# A nanobody against ThiS, substitution by substitution

The target is ThiS from Porphyromonas, a small sulfur-carrier protein of thiamine biosynthesis. Its site combines nonpolar side chains on strands and loops with several lysines and arginines. Everything said here about structure and binding comes from computational prediction, not measurement.

Target sequence: MEITLNRERIEIPENSSLETILKEHGWENGHVAVAINKTIIKRTAWAETIIRPGDDILIIGAVRGG

Starting nanobody: QVQLVESGGGLVQAGGSLRLSCTASGRTFSIKSMAWFRQAPGKERDRVSAIILKYDATWYHDSVKGRFTISRDNAKNTVYLQMNSLKPEDTAVYYCAASEENDIEDATDADYWGQGTQVTVSS

Co-folded model of the target and the binder:
């Protein structure tokens, strides 16, 4: 299925979780905030959030490290 | 540093509306996110809504989705909480919070707090 990640169109497996996508792009342990369609998804909900076709995902970098 | 001042609280009947304002002053360029929290008597402060300013990315607690809207006015360093269809369970002191990070998930993430504004919803 097709989605947008940081303004780039990419193909991902159907029923991929947000956590899976973040892990594949090296962000699962990063200091980031994440939004889907301009809605912030809490880190505790990343594993339970299933990506839908056409979702617009923003990985927002550089939250405070510490 | 940064000072936050809330306004717009008051007494309103159930079903009514209020608009809260939070104006930031001081070194406001360092603020990346802002949030509204509320605290009812005997309870902890709970996050009601948040915004990451650069991206206008927002969050709402499930109990307020569809009724409350967070927004901002870039020219005035001000965020708003439009509260519609108010219920008695929305009664609380509402606090504005700000962070130098892109995320405020709970009260411990906030770098700055306002003094709070009372909202009371009567039936």
């Amino acid at each position: 299925m097709e989605i947008t990640l940081n303004r780039e169109r990419i193909e991902i497996p159907e029923n991929s979780s947000l956590e899976t996508i973040l892990k594949e792009h090296g962000w699962e342990n990063g200091h980031v905030a994440v939004a889907i369609n301009k809605t912030i998804i809490k880190r505790t909900a990343w594993a339970e959030t299933i990506i839908r076709p056409g979702d617009d995902i923003l990985i927002i970098g550089a939250v405070r490290g510490g | 540093q940064v000072q936050l001042v809330e306004s717009g609280g008051g007494l309103v009947q159930a079903g009514g509306s209020l608009r809260l304002s939070c104006t930031a002053s001081g070194r406001t360029f360092s603020i990346k996110s802002m949030a509204w929290f509320r605290q009812a008597p005997g309870k902890e402060r709970d996050r009601v809504s948040a915004i990451i300013l650069k991206y206008d990315a927002t969050w709402y607690h499930d109990s307020v989705k569809g009724r409350f809207t967070i927004s901002r006015d870039n020219a005035k360093n001000t965020v708003y909480l439009q509260m519609n269809s108010l219920k008695p369970e929305d009664t609380a002191v509402y606090y504005c919070a700000a962070s130098e990070e892109n995320d405020i998930e709970d009260a411990t993430d906030a770098d700055y707090w306002g003094q709070g504004t009372q909202v009371t919803v009567s039936s």

Numbering is sequential along each chain, with no antibody scheme, and residues belong to the nanobody unless marked as the target's. At the outset, CDR2 lies against target K38, I40, K42, L58 and I60, while CDR3 reaches target I60, G61 and R64. Each design is compared with the best so far, the working design.

## CDR2 and target K38, I40 and I60

T58 forms backbone-to-backbone hydrogen bonds with target K38 and I40. For binding, is T58->R an improvement or a regression?

Prediction: Neither; it performs on par, and the starting sequence remains the working design. Arginine keeps those bonds, though A57 loses contact with target K38. A pairing made through the backbone probably asks little of this side chain.

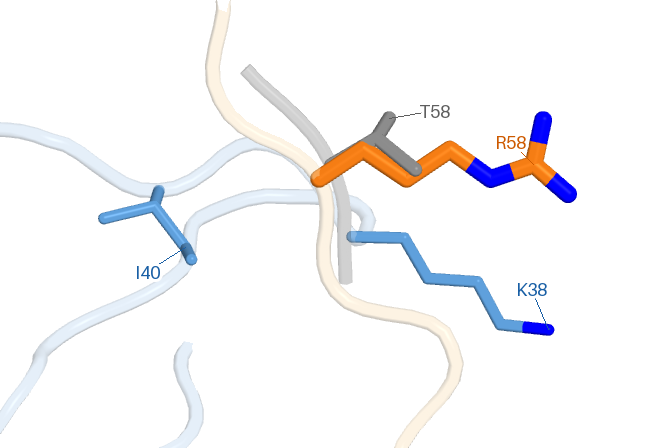
T58->R beside target K38 and I40, with the old side chain gray, the new one orange and target residues blue. Each close-up shows one of several predicted models, with close polar atoms joined by dashes; the text goes by what most predictions agree on, which may be fewer bonds.

Y55 rests on target L58 and I60, and T58 supplies the backbone pairing. What does Y55->R + T58->V do to the strength of the complex?

Prediction: It weakens it greatly, and the pair is dropped. No reliable binding arrangement emerges, so new contacts cannot be read. A charge against two nonpolar side chains is a plausible cause, but the substitutions are not separated here.

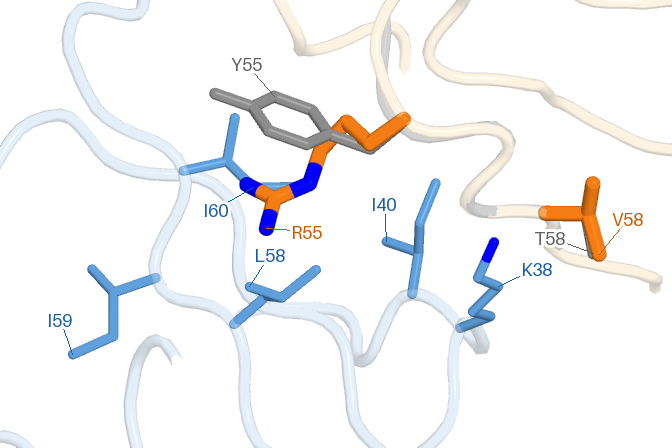
Y55->R + T58->V laid onto the earlier design's pose, near target K38, I40, L58 and I60.

A57 sits against target K38 and I40. How is the thermodynamic favourability of binding affected by A57->N?

Prediction: It falls sharply, so alanine stays. The nanobody cannot be placed with confidence. Asparagine is larger and polar, and may find neither room nor hydrogen-bond partners where a methyl group fits.

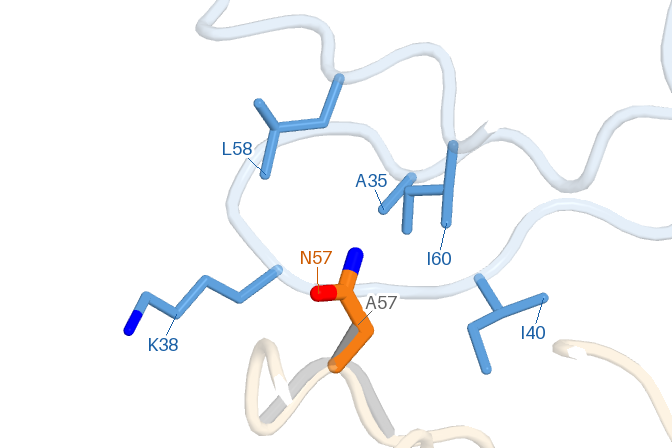
A57->N laid onto the earlier design's pose, among target A35, K38, I40, L58 and I60.

I52 leans on target I40, and Y55 on target L58 and I60. Does I52->V + Y55->R improve on the working design or fall behind it?

Prediction: It falls far behind, with no dependable pose, and is discarded. Both designs containing R55 fare badly, which casts suspicion on the arginine, although shortening I52 could also contribute.

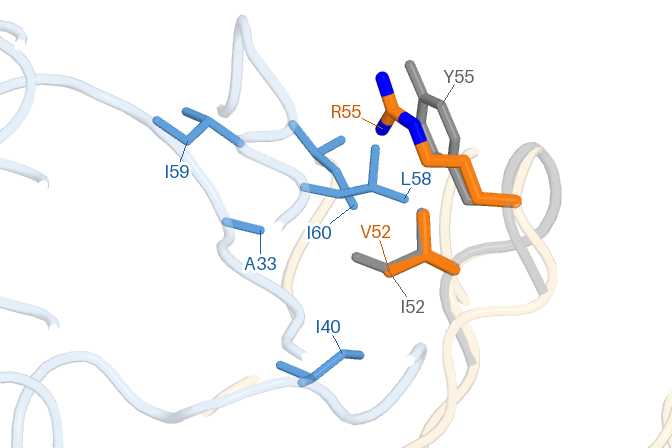
I52->V + Y55->R laid onto the earlier design's pose, near target I40, L58 and I60.

## CDR3 and the target's basic side chains

E105, in CDR3, only grazes target K42 and R43. What does E105->W do to the strength of the complex?

Prediction: Nothing notable, and glutamate stays. Tryptophan just brushes target K42. A large ring apparently adds little without a surface to lie on.

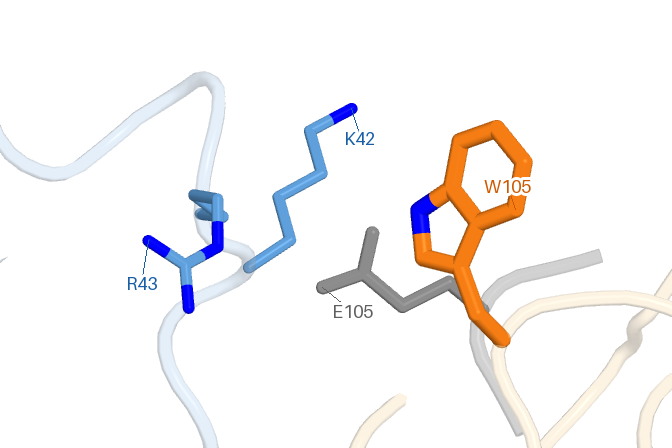
E105->W beside target K42 and R43.

N102 touches target I60 and hydrogen-bonds to the backbone of target G61, while T58 pairs with the target's backbone. How does T58->G + N102->M affect the favourability of binding?

Prediction: It is essentially unaffected, and neither substitution is kept. Glycine preserves the pairing. Methionine gives up the hydrogen bond but touches target I60 and A62, and I52 also reaches target I60. Meanwhile, A57 loses target K38 and D111 loses its salt bridge to target R64. Gains and losses may cancel.

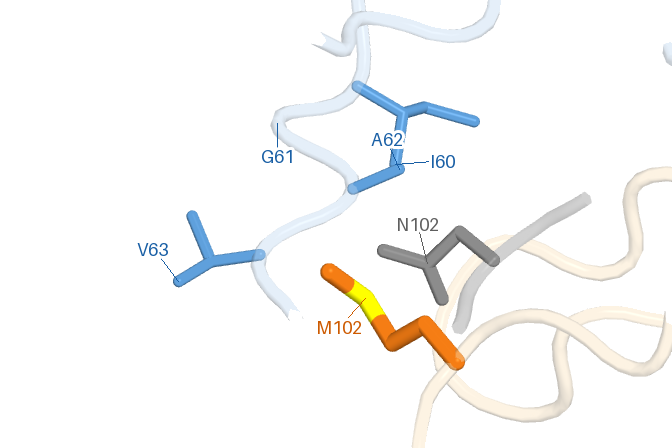
N102->M beside target I60, G61, A62 and V63.

W59, in CDR2, lies across target I40 and K42, and N102 meets target I60 and G61. Is W59->M + N102->M an improvement or a regression?

Prediction: A regression, with an uncertain pose, so it is set aside. Since M102 is tolerated alongside G58, losing tryptophan is the likelier cause. Its broad ring can cover an isoleucine and a lysine's hydrocarbon stem in a way slender methionine may not.

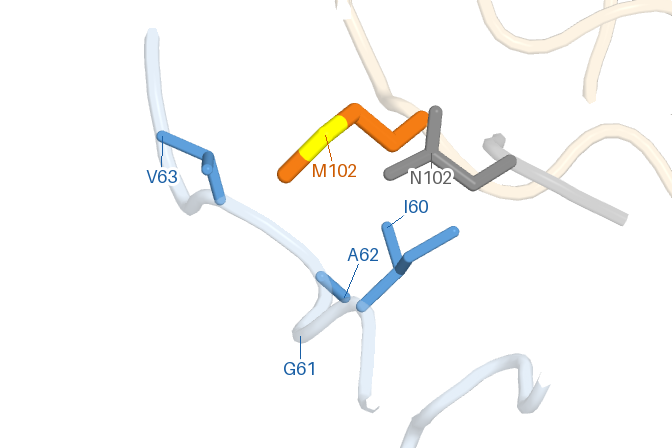
N102->M, one of this design's two substitutions, near target I60, G61 and A62.

I52 and W59 both contact target I40, and W59 also meets target K42. What does I52->Q + W59->Q do to the complex?

Prediction: It weakens it severely, leaving no trustworthy pose, and both original residues stay. Two polar amides presumably make a poor cover for target I40, though their shares of the loss are unknown.

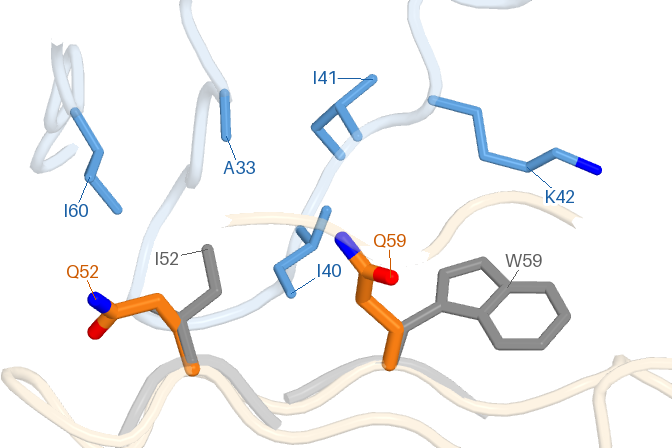
I52->Q + W59->Q laid onto the earlier design's pose, around target I40, K42 and I60.

E101 lies against target R64 and forms a salt bridge with it, while T58 bonds to the backbone of target K38 and I40. How is the favourability of binding affected by T58->V + E101->V?

Prediction: It goes up, and this becomes the working design. V58 keeps the backbone bonds, and V101 trades the salt bridge for nonpolar contact with target A62 and R64. Valine suits extended strands, and exposed salt bridges often contribute little, so either substitution could be responsible. The result also points further to R55 as the trouble in Y55->R + T58->V.

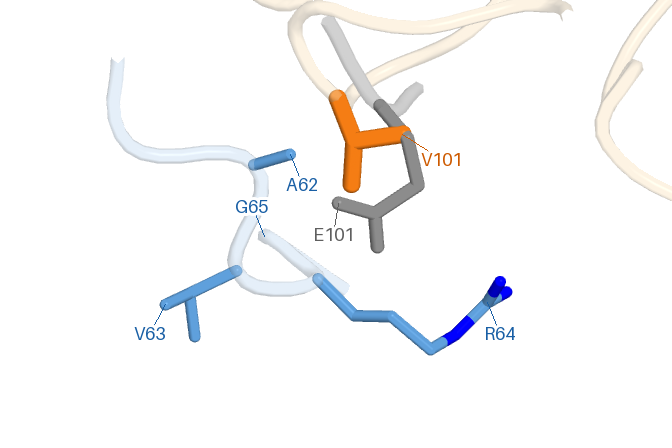
E101->V beside target A62, V63 and R64.

## Around target L58, I60 and R64

Y55 now has a backbone hydrogen bond to target K38, besides covering target L58 and I60. Is Y55->D an improvement or a regression?

Prediction: A large regression, with no reliable pose, so tyrosine stays. This single substitution isolates position 55. Burying a carboxylate against leucine and isoleucine probably strips away its water without offering anything in return.

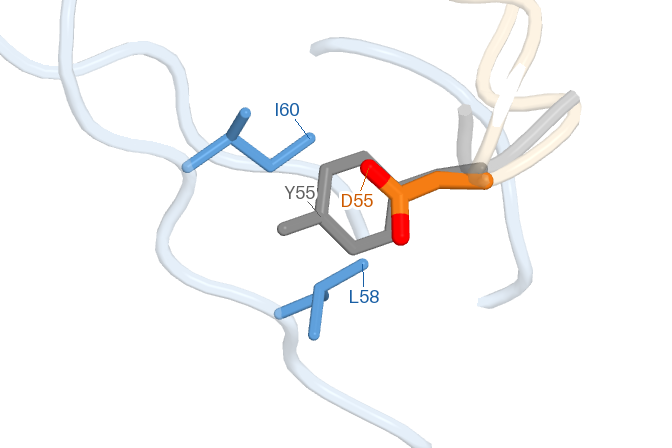
Y55->D beside target L58 and I60.

E100, in CDR3, has no lasting contact with the target. What does E100->R do to the strength of the complex?

Prediction: It weakens it, and glutamate is retained. Arginine finds no steady partner either, although D109 gains a salt bridge to target R64. The contacts do not explain the loss; added positive charge near a basic site is one possibility.

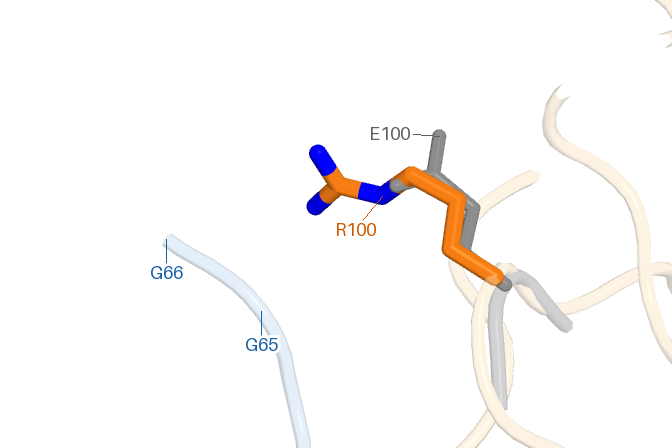
E100->R near target G65 and G66.

K54, in CDR2, likewise makes no consistent contact. How does K54->R affect the favourability of binding?

Prediction: It is about the same, so lysine stays. Arginine keeps the charge and also stays clear of the target, which probably leaves the interface little to register.

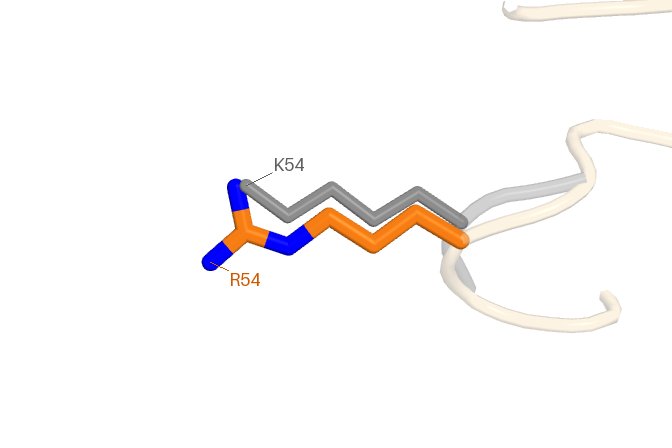
K54->R, with no target residue close enough to be drawn.

I52 still presses on target I40. Does I52->S improve on the working design or fall behind it?

Prediction: It falls behind, its pose is uncertain, and isoleucine is kept. Small, polar serine probably leaves target I40 underpacked. This shows that position 52 matters by itself, as the earlier paired substitutions could not.

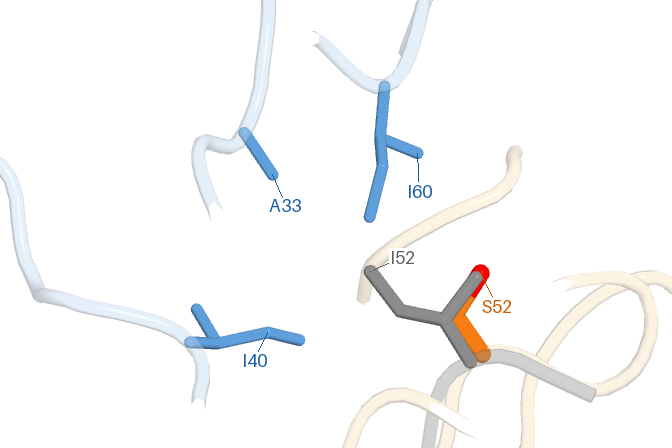
I52->S near target A33, I40 and I60.

Y55 covers target L58 and I60 and bonds through its backbone to target K38. What does Y55->L do to the strength of the complex?

Prediction: It strengthens it, and L55 joins the working design. Leucine keeps both nonpolar contacts, and K54 now touches target I60. The bond to target K38 and the contact of A57 with target I40 drop out. The patch seems to need hydrophobicity rather than a ring, and compact leucine may let the loop settle closer.

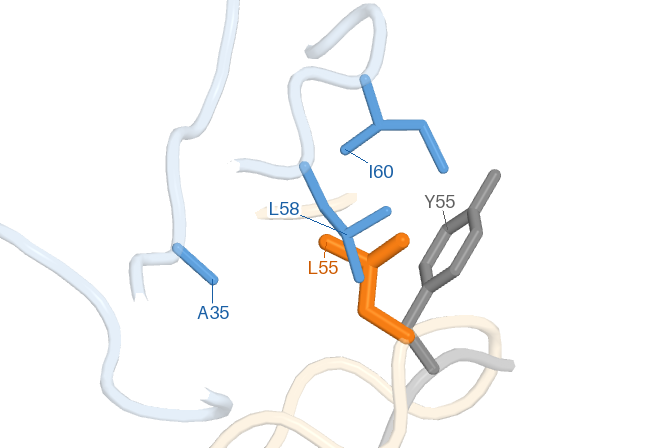
Y55->L beside target A35, L58 and I60.

With K54 now resting on target I60, how is the favourability of binding affected by K54->R?

Prediction: There is no real change, and lysine again stays. Arginine makes the same contact, probably because both residues offer a hydrocarbon stem.

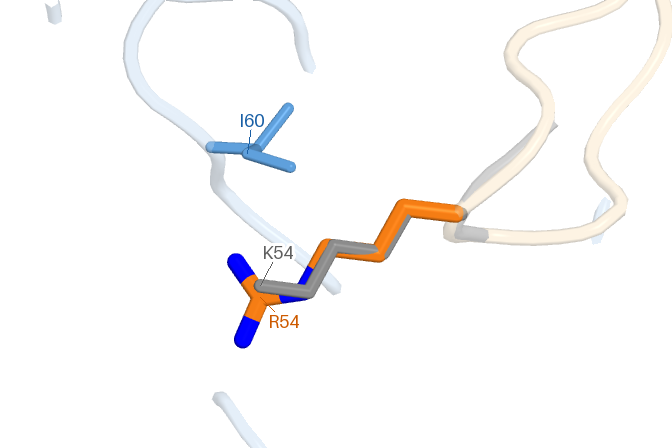
K54->R beside target I60.

S99, in CDR3, has only a glancing contact with target R64. For binding, is S99->Q an improvement or a regression?

Prediction: An improvement, and Q99 is carried forward. Glutamine itself has no steady target contact. Elsewhere, A57 regains target I40 and N102 reaches target A62, while V101 loses target A62 and D109 loses a backbone hydrogen bond to target R64. Framework R47 also comes near the like-charged target K42. These mixed shifts do not explain the gain, which may be an indirect effect on the shape of CDR3.

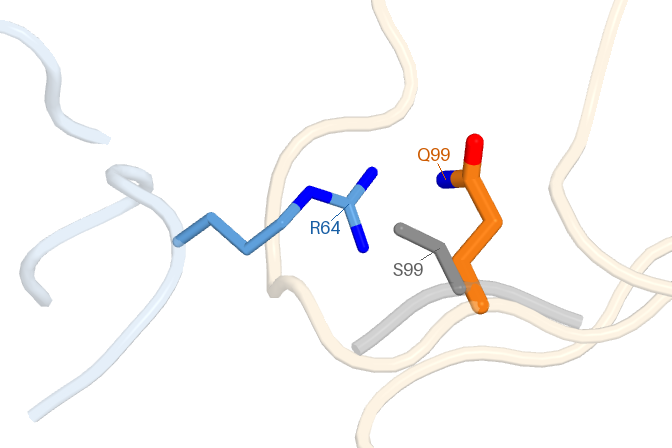
S99->Q near target R64.

K32, in CDR1, has no regular target contact. L55 lies on target L58 and I60, with the backbone bond to target K38 present again. What does K32->R + L55->N do to the complex?

Prediction: It weakens it greatly, with no dependable pose, and the pair is dropped. Asparagine is close to leucine in size but polar, making it the likelier cause, though an effect of R32 cannot be excluded.

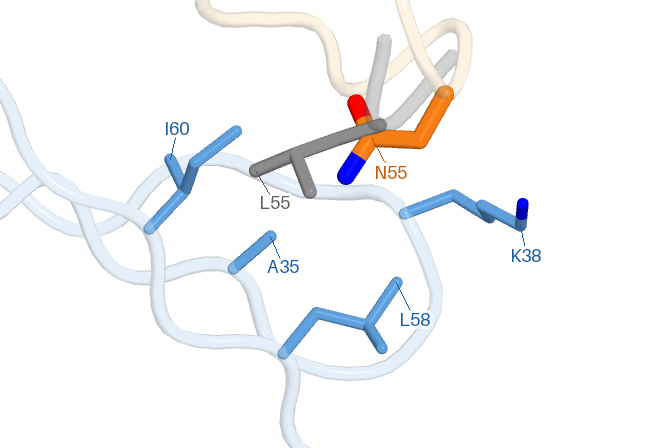
L55->N laid onto the earlier design's pose, among target A35, K38, L58 and I60.

## What this target wants

The best design overall carries Y55->L + T58->V + S99->Q + E101->V. It is predicted to bind far better than the start, with a confidently modelled interface.

Final nanobody: QVQLVESGGGLVQAGGSLRLSCTASGRTFSIKSMAWFRQAPGKERDRVSAIILKLDAVWYHDSVKGRFTISRDNAKNTVYLQMNSLKPEDTAVYYCAAQEVNDIEDATDADYWGQGTQVTVSS

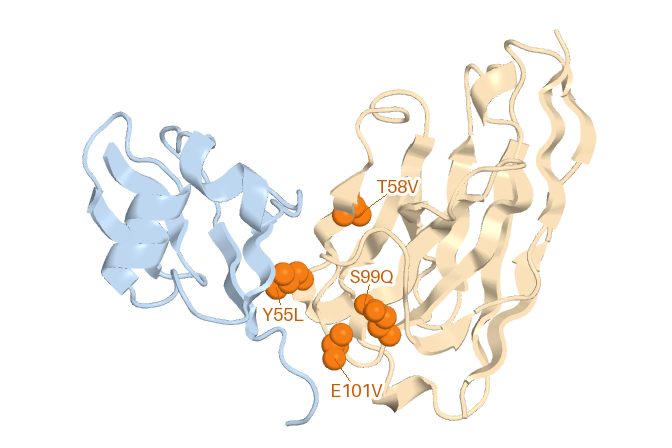
The whole final complex, target pale blue and nanobody pale orange, with side chains that differ from the start as orange spheres.

The predictions favor a nonpolar CDR2 face: isoleucine at 52 on target I40, leucine at 55 on target L58 and I60, small alanine at 57, and broad tryptophan at 59 across target I40 and K42. Position 58 pairs through its backbone and accepts varied side chains, while 54 takes lysine or arginine.

In CDR3, they favor glutamine at 99 and, together with V58, valine at 101 against target R64. The final model also has N102 bonded to the backbone of target G61, I104 on target I40 and K42, E105 against target K42 and R43, and D111 in a salt bridge with target R64.

The predictions disfavor arginine at 100, replacing W59 (tested only in pairs) and, above all, polar or charged side chains at 52, 55 and 57.